# A nanobody against a bacterial YbaK-family protein

The target is a bacterial YbaK/aminoacyl-tRNA synthetase-associated domain-containing protein, possibly shown here as a single domain. Its binding site combines strands, helices and loops, with hydrophobic side chains lying among polar and charged ones.

Target sequence: MAKLGFDPSIMLKTLVVELAPSGKLAVAVVPVSYQLDFKAFASAVGAKKVTMAAPETAERATGYIVGGISPSGQKKRLPICIDESVLEQPRVLVSGERRGLSVELSPSDLVTVTGAVTAKIAC

Starting nanobody: QVQLQESGGGLVQPGGSLRLSCAASGSIFSIYSMGWYRQAPGKQRELVAAITTNGRPNYADSVKGRFTISRDNAKNTVYLQMNSLKPEDTAVYYCTALLILSLKMYWGQGTQVTVSS

Computed backbone of the complex, before any changes:
Amino acid sequence: MAKLGFDPSIMLKTLVVELAPSGKLAVAVVPVSYQLDFKAFASAVGAKKVTMAAPETAERATGYIVGGISPSGQKKRLPICIDESVLEQPRVLVSGERRGLSVELSPSDLVTVTGAVTAKIAC
Amino acid sequence: QVQLQESGGGLVQPGGSLRLSCAASGSIFSIYSMGWYRQAPGKQRELVAAITTNGRPNYADSVKGRFTISRDNAKNTVYLQMNSLKPEDTAVYYCTALLILSLKMYWGQGTQVTVSS
Repeated sequence: MAKLGFDPSIMLKTLVVELAPSGKLAVAVVPVSYQLDFKAFASAVGAKKVTMAAPETAERATGYIVGGISPSGQKKRLPICIDESVLEQPRVLVSGERRGLSVELSPSDLVTVTGAVTAKIAC
Repeated sequence: QVQLQESGGGLVQPGGSLRLSCAASGSIFSIYSMGWYRQAPGKQRELVAAITTNGRPNYADSVKGRFTISRDNAKNTVYLQMNSLKPEDTAVYYCTALLILSLKMYWGQGTQVTVSS
């Protein structure tokens, strides 16, 4: 497994957000050195307002996926949006199985595996 | 944390079929985006197929129409049905799981697929 030096622009973080007025949840993926632009995210997903999901709400999103049959007739999926800057890098780092070990992966593989859309959502 | 175990690899004639299985333990299978990577000798690891938590599949161009990925959340298993196999499909195939909420990726130990006459 190849290791890159620490560059905050290729290390990623996820943020669970709540869309208004629908109350639906979504996931933003941005470089750790950037912040989520909530207005840009709202525009990208067609919501009027976006806020950070409360911890219990984010936990329910995980439980929704884990705990059984999704009300899928109502919900299509948890939308995931990856910031466009991620695609400018040849590789990005995600956590591996072992503590402290990072895994290199192409940005295109990340998009494919997650089914994410891309937009400018970081600032 | 999820643990992944592949099975179903082996030796097969060109034009033949194999079905790979990947059993996940650790209980929370449905929250993972699942995938199959392969690595032939001297080549870089490549994504072959992926299936989202909602069951949407995606494929590398080289396997479209020949391979089918599926998941059975009740059995905590992901499958790769490989039809019309070619010698260039020869590789070690790895099952992968990505937990998007924490950006953690897990890999199986791999299973060998050899397509040869």

All structures and binding outcomes here come from a computational model, and none has been measured in the laboratory. Numbering runs sequentially along each chain and follows no antibody scheme. Mutations are always in the nanobody, and target residues are marked as such. Each mutant is made from, and compared with, the best design so far, called the current lead.

## CDR3 along the target's strands

The first mutant has leucine in place of Ile31, proline in place of Ser102 and arginine in place of Lys104. Ile31 touches target Ile65 and Val66, Ser102 grazes target Thr14, and Lys104 lies against target Ser95. Predicted affinity increases greatly, and this becomes the current lead.

Arg104 adds a hydrogen bond to the backbone of target Gly96, while Leu31 keeps only the valine contact. The backbone bond to target Thr14 shifts from Leu101 to Ile100, Leu101 reaches target Val16, and Leu103 loses its backbone bond to target Ser95. Proline may stiffen CDR3 usefully, but no single mutation can be credited.

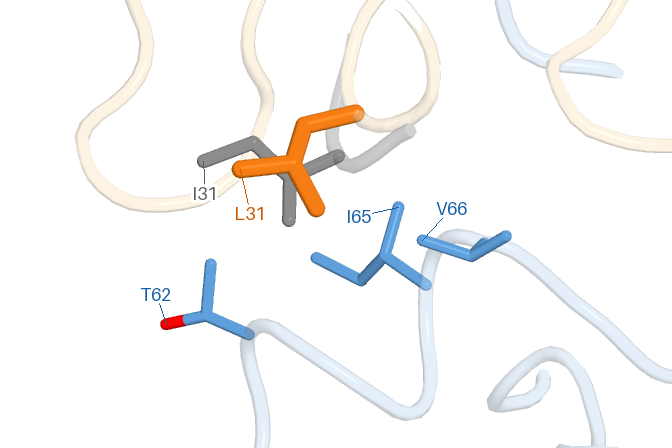
Leucine in place of Ile31 near target Thr62, Ile65 and Val66, with the old side chain gray, the new one orange and target residues blue. Dashes in these pictures mark polar contacts in a single prediction; the text goes by what most predictions agree on, which may be fewer bonds.

The next mutant carries lysine in place of Ser30, glycine in place of Asn58, isoleucine in place of Leu98 and leucine in place of Tyr106. The old residues meet target Val66 (faintly), Thr112, Val113 and Glu97, respectively. Predicted binding is weaker. Gly58 has no stable contact while the others keep their partners, so lost packing against target Thr112 is one possible cause.

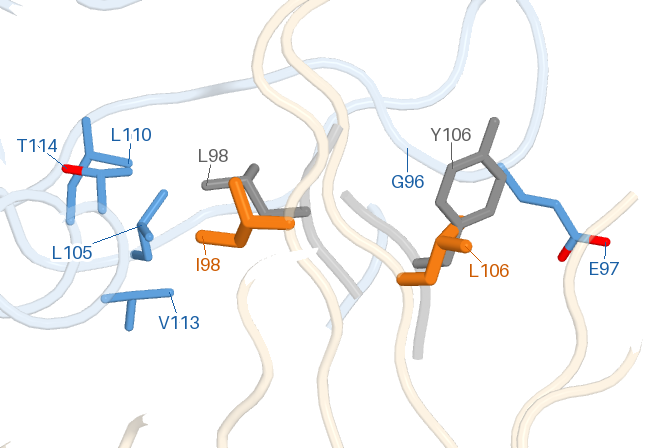
Isoleucine in place of Leu98 and leucine in place of Tyr106, with target Glu97, Leu110 and Val113.

Met105 forms a backbone hydrogen bond with target Ser95 and touches target Val103 and Leu105. With leucine in place of Met105, predicted affinity is essentially unchanged, and the lead stays. Leucine keeps these contacts and adds target Val94, suggesting that either hydrophobic side chain suits this patch.

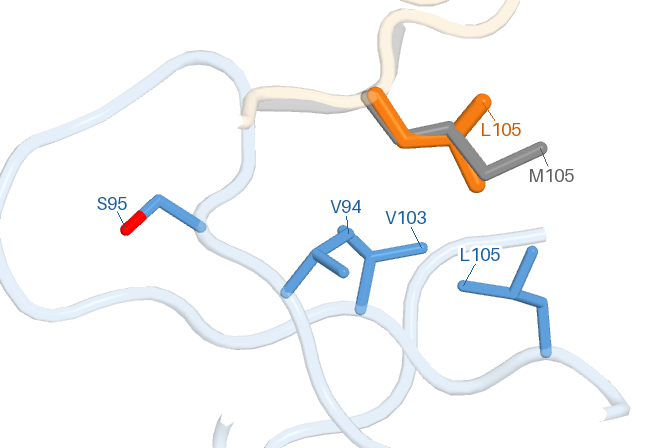
Leucine in place of Met105, beside target Val94, Ser95, Val103 and Leu105.

## Around the helix at target Val113

Ser33 touches target Val113 and hydrogen-bonds to its backbone. Alanine in place of Ser33 leaves predicted binding about the same and is not kept. The packing survives without the bond, so the hydroxyl appears dispensable.

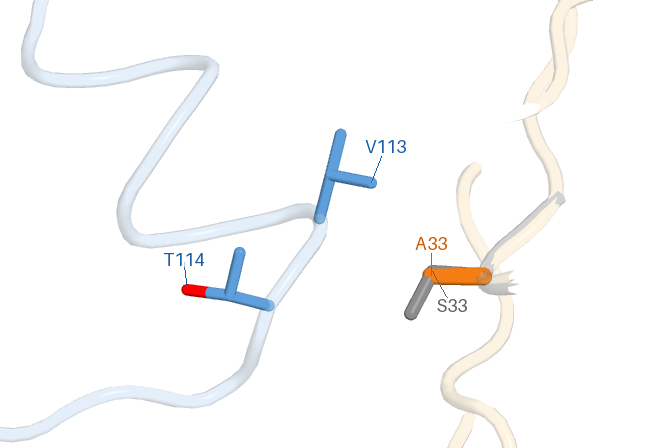
Alanine in place of Ser33, near target Val113 and Thr114.

Another mutant combines proline in place of Ser30, arginine in place of Asn54, leucine in place of Ile100 and glycine in place of Leu103. Ser30 skims target Val66, and Asn54 touches target Arg77. Ile100 meets target Thr14, Ile80 and Thr114, and Leu103 covers target Leu12, Thr14 and Val94. Predicted affinity decreases sharply. The model cannot place this nanobody reliably, so any explanation is tentative, but glycine removes a hydrophobic side chain and arginine brings like charge toward target Arg77.

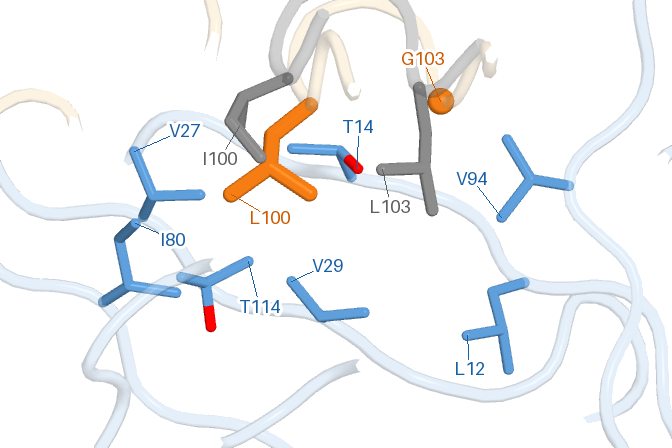
Leucine in place of Ile100 and glycine in place of Leu103, with target Leu12, Thr14, Ile80 and Val94.

Now take methionine in place of Ser33, glutamine in place of Asn58, asparagine in place of Pro102 and histidine in place of Tyr106. The originals touch target Val113, Thr112, Thr14 (lightly) and Glu97, respectively. The set is predicted to impair binding severely. No dependable binding mode emerges; crowding by Met33 and a looser CDR3 are both plausible.

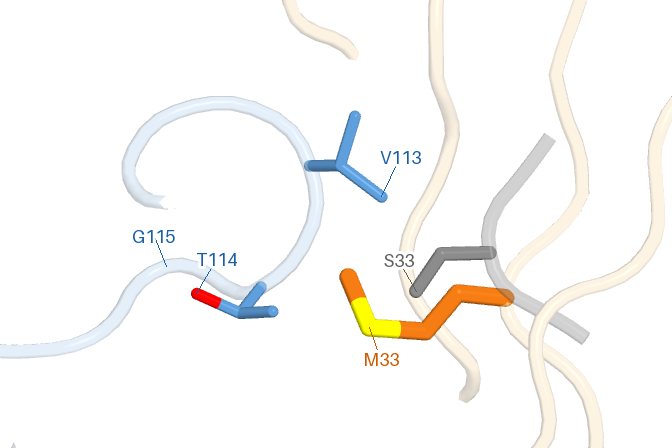
Methionine in place of Ser33, near target Val113, Thr114 and Gly115.

The following mutant has arginine in place of Ser33 and methionine in place of Ala50, both of which face target Val113. It also has leucine in place of Ile100 and glutamine in place of Leu103, which touch target Ile80 and Val94, among others. Predicted binding is much weaker, and the placement is again uncertain. Arginine may be too large at 33, and polar glutamine may fit poorly among hydrophobic neighbors.

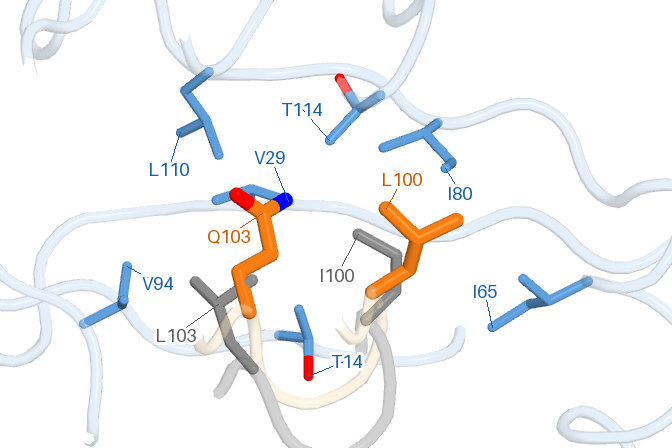
Glutamine in place of Leu103 and leucine in place of Ile100, laid onto the lead's pose near target Thr14, Ile80 and Val94.

Leu98 also rests against target Val113. Valine in place of Leu98 makes little difference to predicted affinity, so the lead stands. Valine holds the contact, while Arg104 loses its hold on target Gly96, which suggests that this hydrogen bond is not essential.

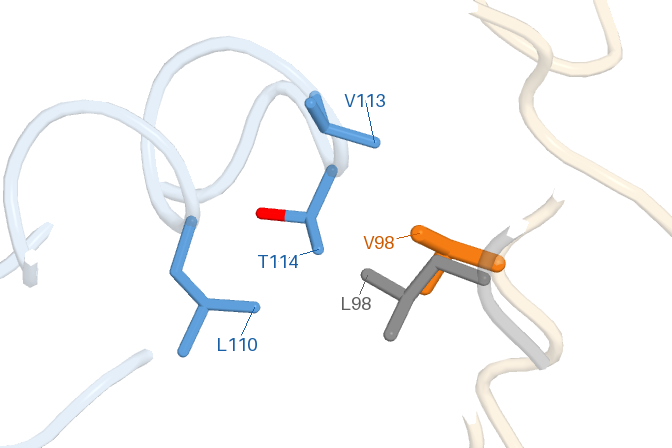
Valine in place of Leu98, beside target Leu110, Val113 and Thr114.

## Around target Thr14, Ile65 and Arg77

Pro102 only brushes target Thr14. With histidine in place of Pro102, predicted affinity decreases. Histidine makes little contact itself, but the loop returns to its starting backbone bonds, from Leu101 to target Thr14 and from Leu103 to target Ser95. Leu101 also leaves target Val16. Proline therefore probably acts by shaping the loop.

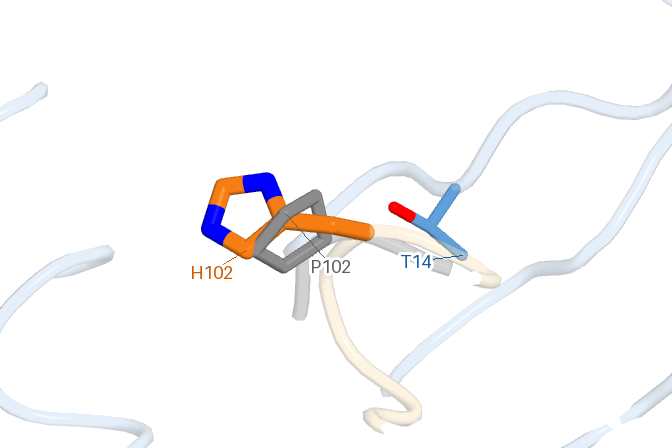
Histidine in place of Pro102, near target Thr14.

The next set is leucine in place of Ala50, tyrosine in place of Thr52, tyrosine in place of Asn54 and methionine in place of Ile100. Ala50 touches target Val113, Thr52 skims target Val113 to Gly115, Asn54 meets target Arg77, and Ile100 contacts target Thr14, Ile80 and Thr114. Predicted binding holds steady, and the mutant is not adopted.

Tyr52 and Tyr54 hydrogen-bond to the backbones of target Thr112 and Ile69, respectively, and Met100 adds target Val66. However, Ser33 loses target Val113 and Leu47 loses target Asp109, so gains and losses may cancel.

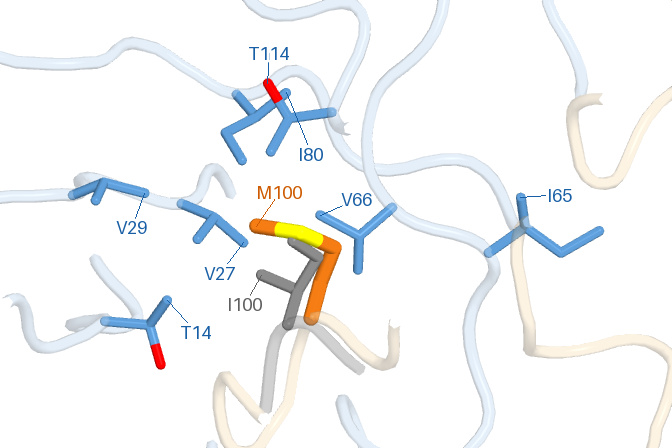
Methionine in place of Ile100, among target Thr14, Val66, Ile80 and Thr114.

Consider asparagine in place of Thr52, leucine in place of Thr53, phenylalanine in place of Asn54 and lysine in place of Tyr106. The old residues meet target Val113 (faintly), Ile65, Arg77 and Glu97, respectively. Together these are predicted to impair binding. Leu53 and Lys106 keep their partners, Phe54 adds target Lys75, and Arg104 loses its bond to target Gly96. The contacts offer no clear explanation.

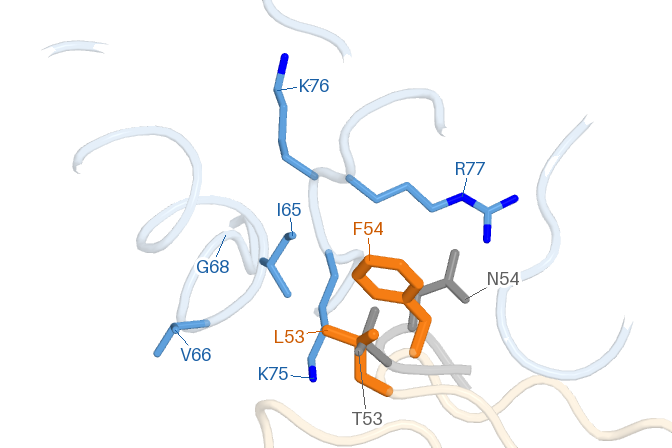
Leucine in place of Thr53 and phenylalanine in place of Asn54, with target Ile65, Lys75 and Arg77.

A further mutant has valine in place of Thr52, aspartate in place of Asn54 and tryptophan in place of Ile100, at sites near target Val113, Arg77 and Ile80, respectively. Predicted affinity decreases greatly. Asp54 forms a salt bridge with target Arg77 and Trp100 retains the isoleucine's partners, but Ser33 no longer packs against target Val113. Tryptophan's bulk may strain the fit.

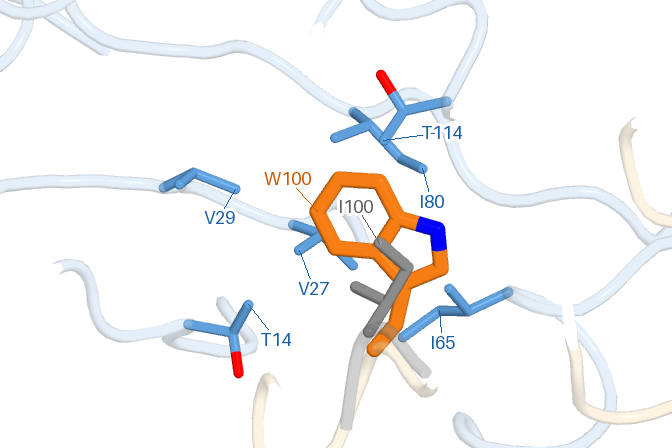
Tryptophan in place of Ile100, among target Thr14, Val29, Ile80 and Thr114.

Next come isoleucine in place of Ala50, valine in place of Leu101 and phenylalanine in place of Tyr106. Ala50 touches target Val113, Leu101 touches target Val16, Ala61 and Ile65, and Tyr106 touches target Glu97. Predicted binding is far weaker. Val101 trades target Ala61 for Val27, Ser33 loses target Val113, and Met105 loses target Leu105. Since leucine was accommodated at 50 in another combination, size there is an incomplete explanation, and the shorter side chain at 101 may contribute.

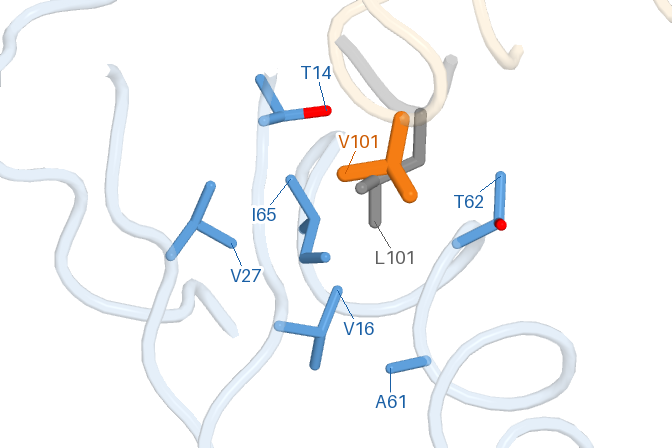
Valine in place of Leu101, with target Val16, Val27, Ala61 and Ile65.

Another combination is glycine in place of Ser30, phenylalanine in place of Leu31, lysine in place of Asn54 and glutamate in place of Ile100. The first two sites face target Val66, Asn54 faces target Arg77, and Ile100 lies against target Ile80 and Thr114. Predicted affinity decreases steeply. Phe31 shifts to target Tyr64, Ile65 and Gly68, and Lys54 has no stable partner. Glu100 forms a salt bridge with target Arg77 but loses the backbone bond to target Thr14. Putting a charge in a hydrophobic spot probably costs more than the bridge returns.

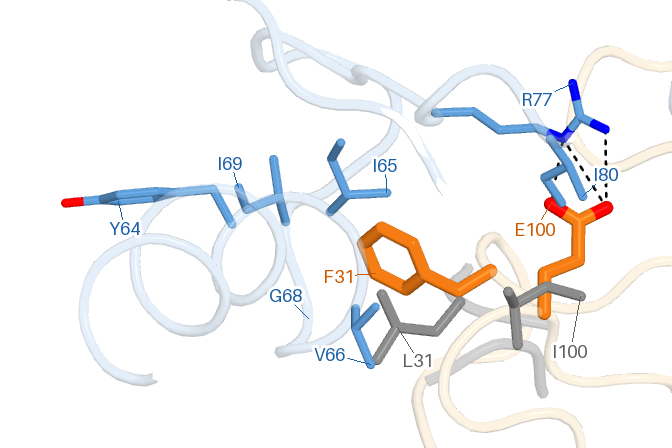
Glutamate in place of Ile100 and phenylalanine in place of Leu31, with target Tyr64, Ile65, Arg77 and Ile80.

## The CDR3 flanks, CDR1 and CDR2

Ser33 and Leu98 both touch target Val113, and Arg104 meets target Ser95 and Gly96. Threonine in place of Ser33, threonine in place of Leu98 and leucine in place of Arg104 are together predicted to impair binding severely. Both threonines keep their contacts, but Leu47 and Ala50 lose target Val113, and Leu104 loses target Gly96. Poorer hydrophobic cover of the valine is a plausible cause.

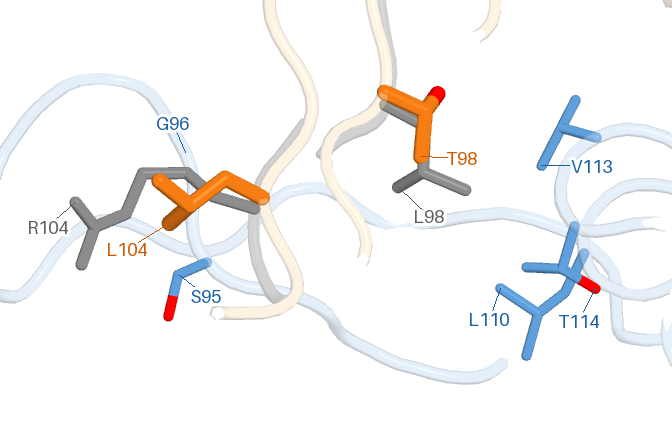
Leucine in place of Arg104 and threonine in place of Leu98, with target Ser95, Gly96 and Val113.

Ser30 makes only glancing contact with target Val66. With threonine in place of Ser30, predicted affinity is much the same, and the lead is retained. Threonine merely grazes target Ile65, as befits a peripheral position.

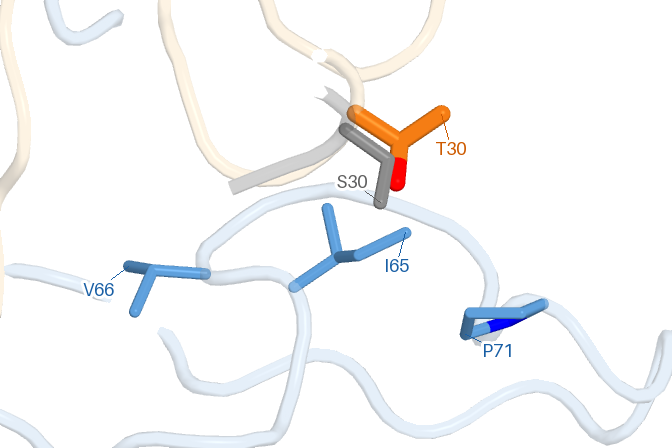
Threonine in place of Ser30, near target Ile65, Val66 and Pro71.

Asn54 lies against target Arg77. Alanine in place of Asn54 is predicted to improve binding, and this mutant becomes the current lead. Alanine scarcely touches the arginine. A small, uncharged side chain may let CDR2 settle more easily, although the contacts do not establish this.

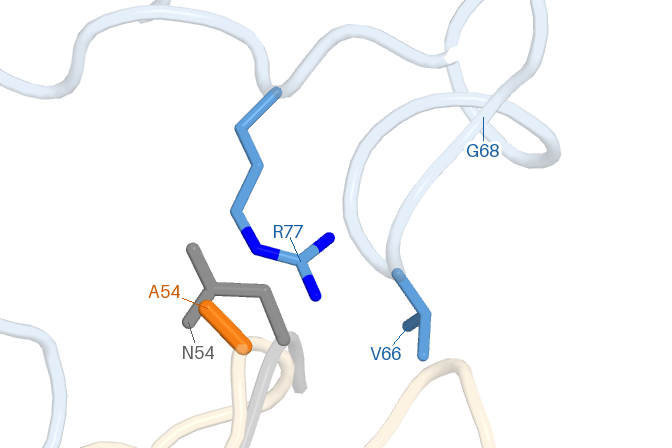
Alanine in place of Asn54, with target Val66, Gly68 and Arg77.

The new lead receives threonine in place of Ile28, alanine in place of Ser33, lysine in place of Arg56 and leucine in place of Met105. Ile28 and Arg56 have no stable target contacts, Ser33 bonds to target Val113, and Met105 meets target Ser95, Val103 and Leu105. Predicted binding is stronger, and all four mutations are carried forward.

Thr28 and Lys56 make no lasting contact either. Ala33 gives up its hydrogen bond, the new Leu105 loses target Leu105, and Ile100 loses target Thr14 and Ile80. These contacts do not explain the gain, and the mutations at 33 and 105 were each neutral alone in the earlier lead.

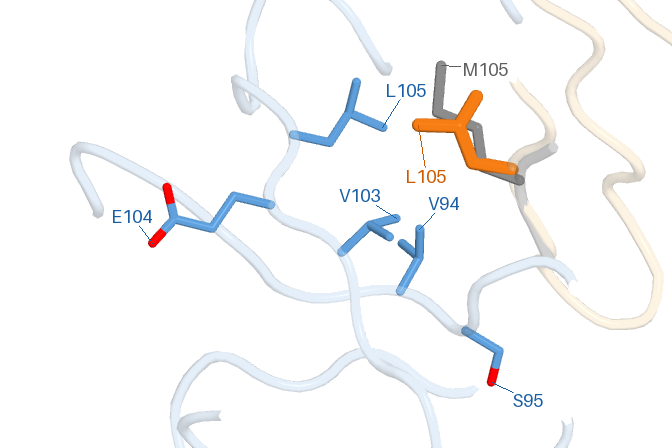
Leucine in place of Met105, beside target Val94, Ser95, Val103 and Leu105.

Ile51 hardly reaches target Val113. Methionine in place of Ile51 leaves predicted affinity about level and is not kept. Its contact is just as faint, which probably explains the indifference.

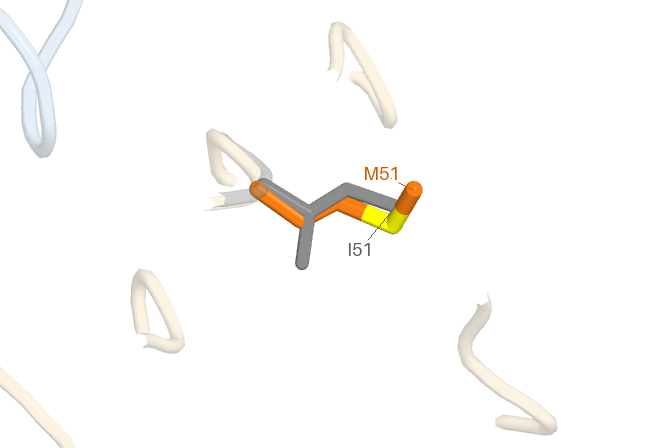
Methionine in place of Ile51, with no target residue close enough to be drawn.

## What the target wants

The best design carries Thr28, Leu31, Ala33, Ala54, Lys56, Pro102, Arg104 and Leu105. Its modelled interface is confident, and its predicted binding is far stronger than that of the starting nanobody.

Final nanobody: QVQLQESGGGLVQPGGSLRLSCAASGSTFSLYAMGWYRQAPGKQRELVAAITTAGKPNYADSVKGRFTISRDNAKNTVYLQMNSLKPEDTAVYYCTALLILPLRLYWGQGTQVTVSS

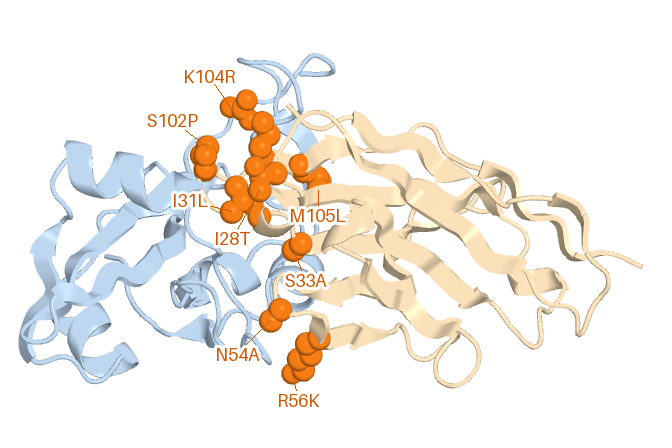
The final complex, with the target pale blue, the nanobody pale orange and side chains that differ from the start as orange spheres.

The predictions favor a hydrophobic CDR3 shaped by Pro102. Ile100 meets target Val66 and Thr114, Leu101 meets target Val16, Ala61 and Thr62, and Leu103 covers target Leu12, Thr14 and Val94. Position 105 takes leucine or methionine and pairs its backbone with target Ser95, flanked by Arg104 at target Gly96 and Tyr106 at target Glu97.

Around target Val113, they favor serine or alanine at 33, leucine or valine at 98, and keeping Leu47 and Ala50. Tyr37 hydrogen-bonds to target Asp109, and Asn58 touches target Thr112. On the loop side, Leu31 and Thr53 meet target Ile65, and Thr53 hydrogen-bonds to target Arg77 and the backbones of target Val66 and Gly67. Alanine is the preferred neighbor at 54.

Histidine at 102 is predicted to weaken binding by itself. Evidence from combined mutations also argues, less firmly, against long side chains at 33, charge at 54, tryptophan or glutamate at 100, and shortened or polar replacements for the leucines at 101 and 103. Neither mutant with a salt bridge to target Arg77 has higher predicted affinity, so the predictions favor a close, mostly hydrophobic fit over added charge pairs.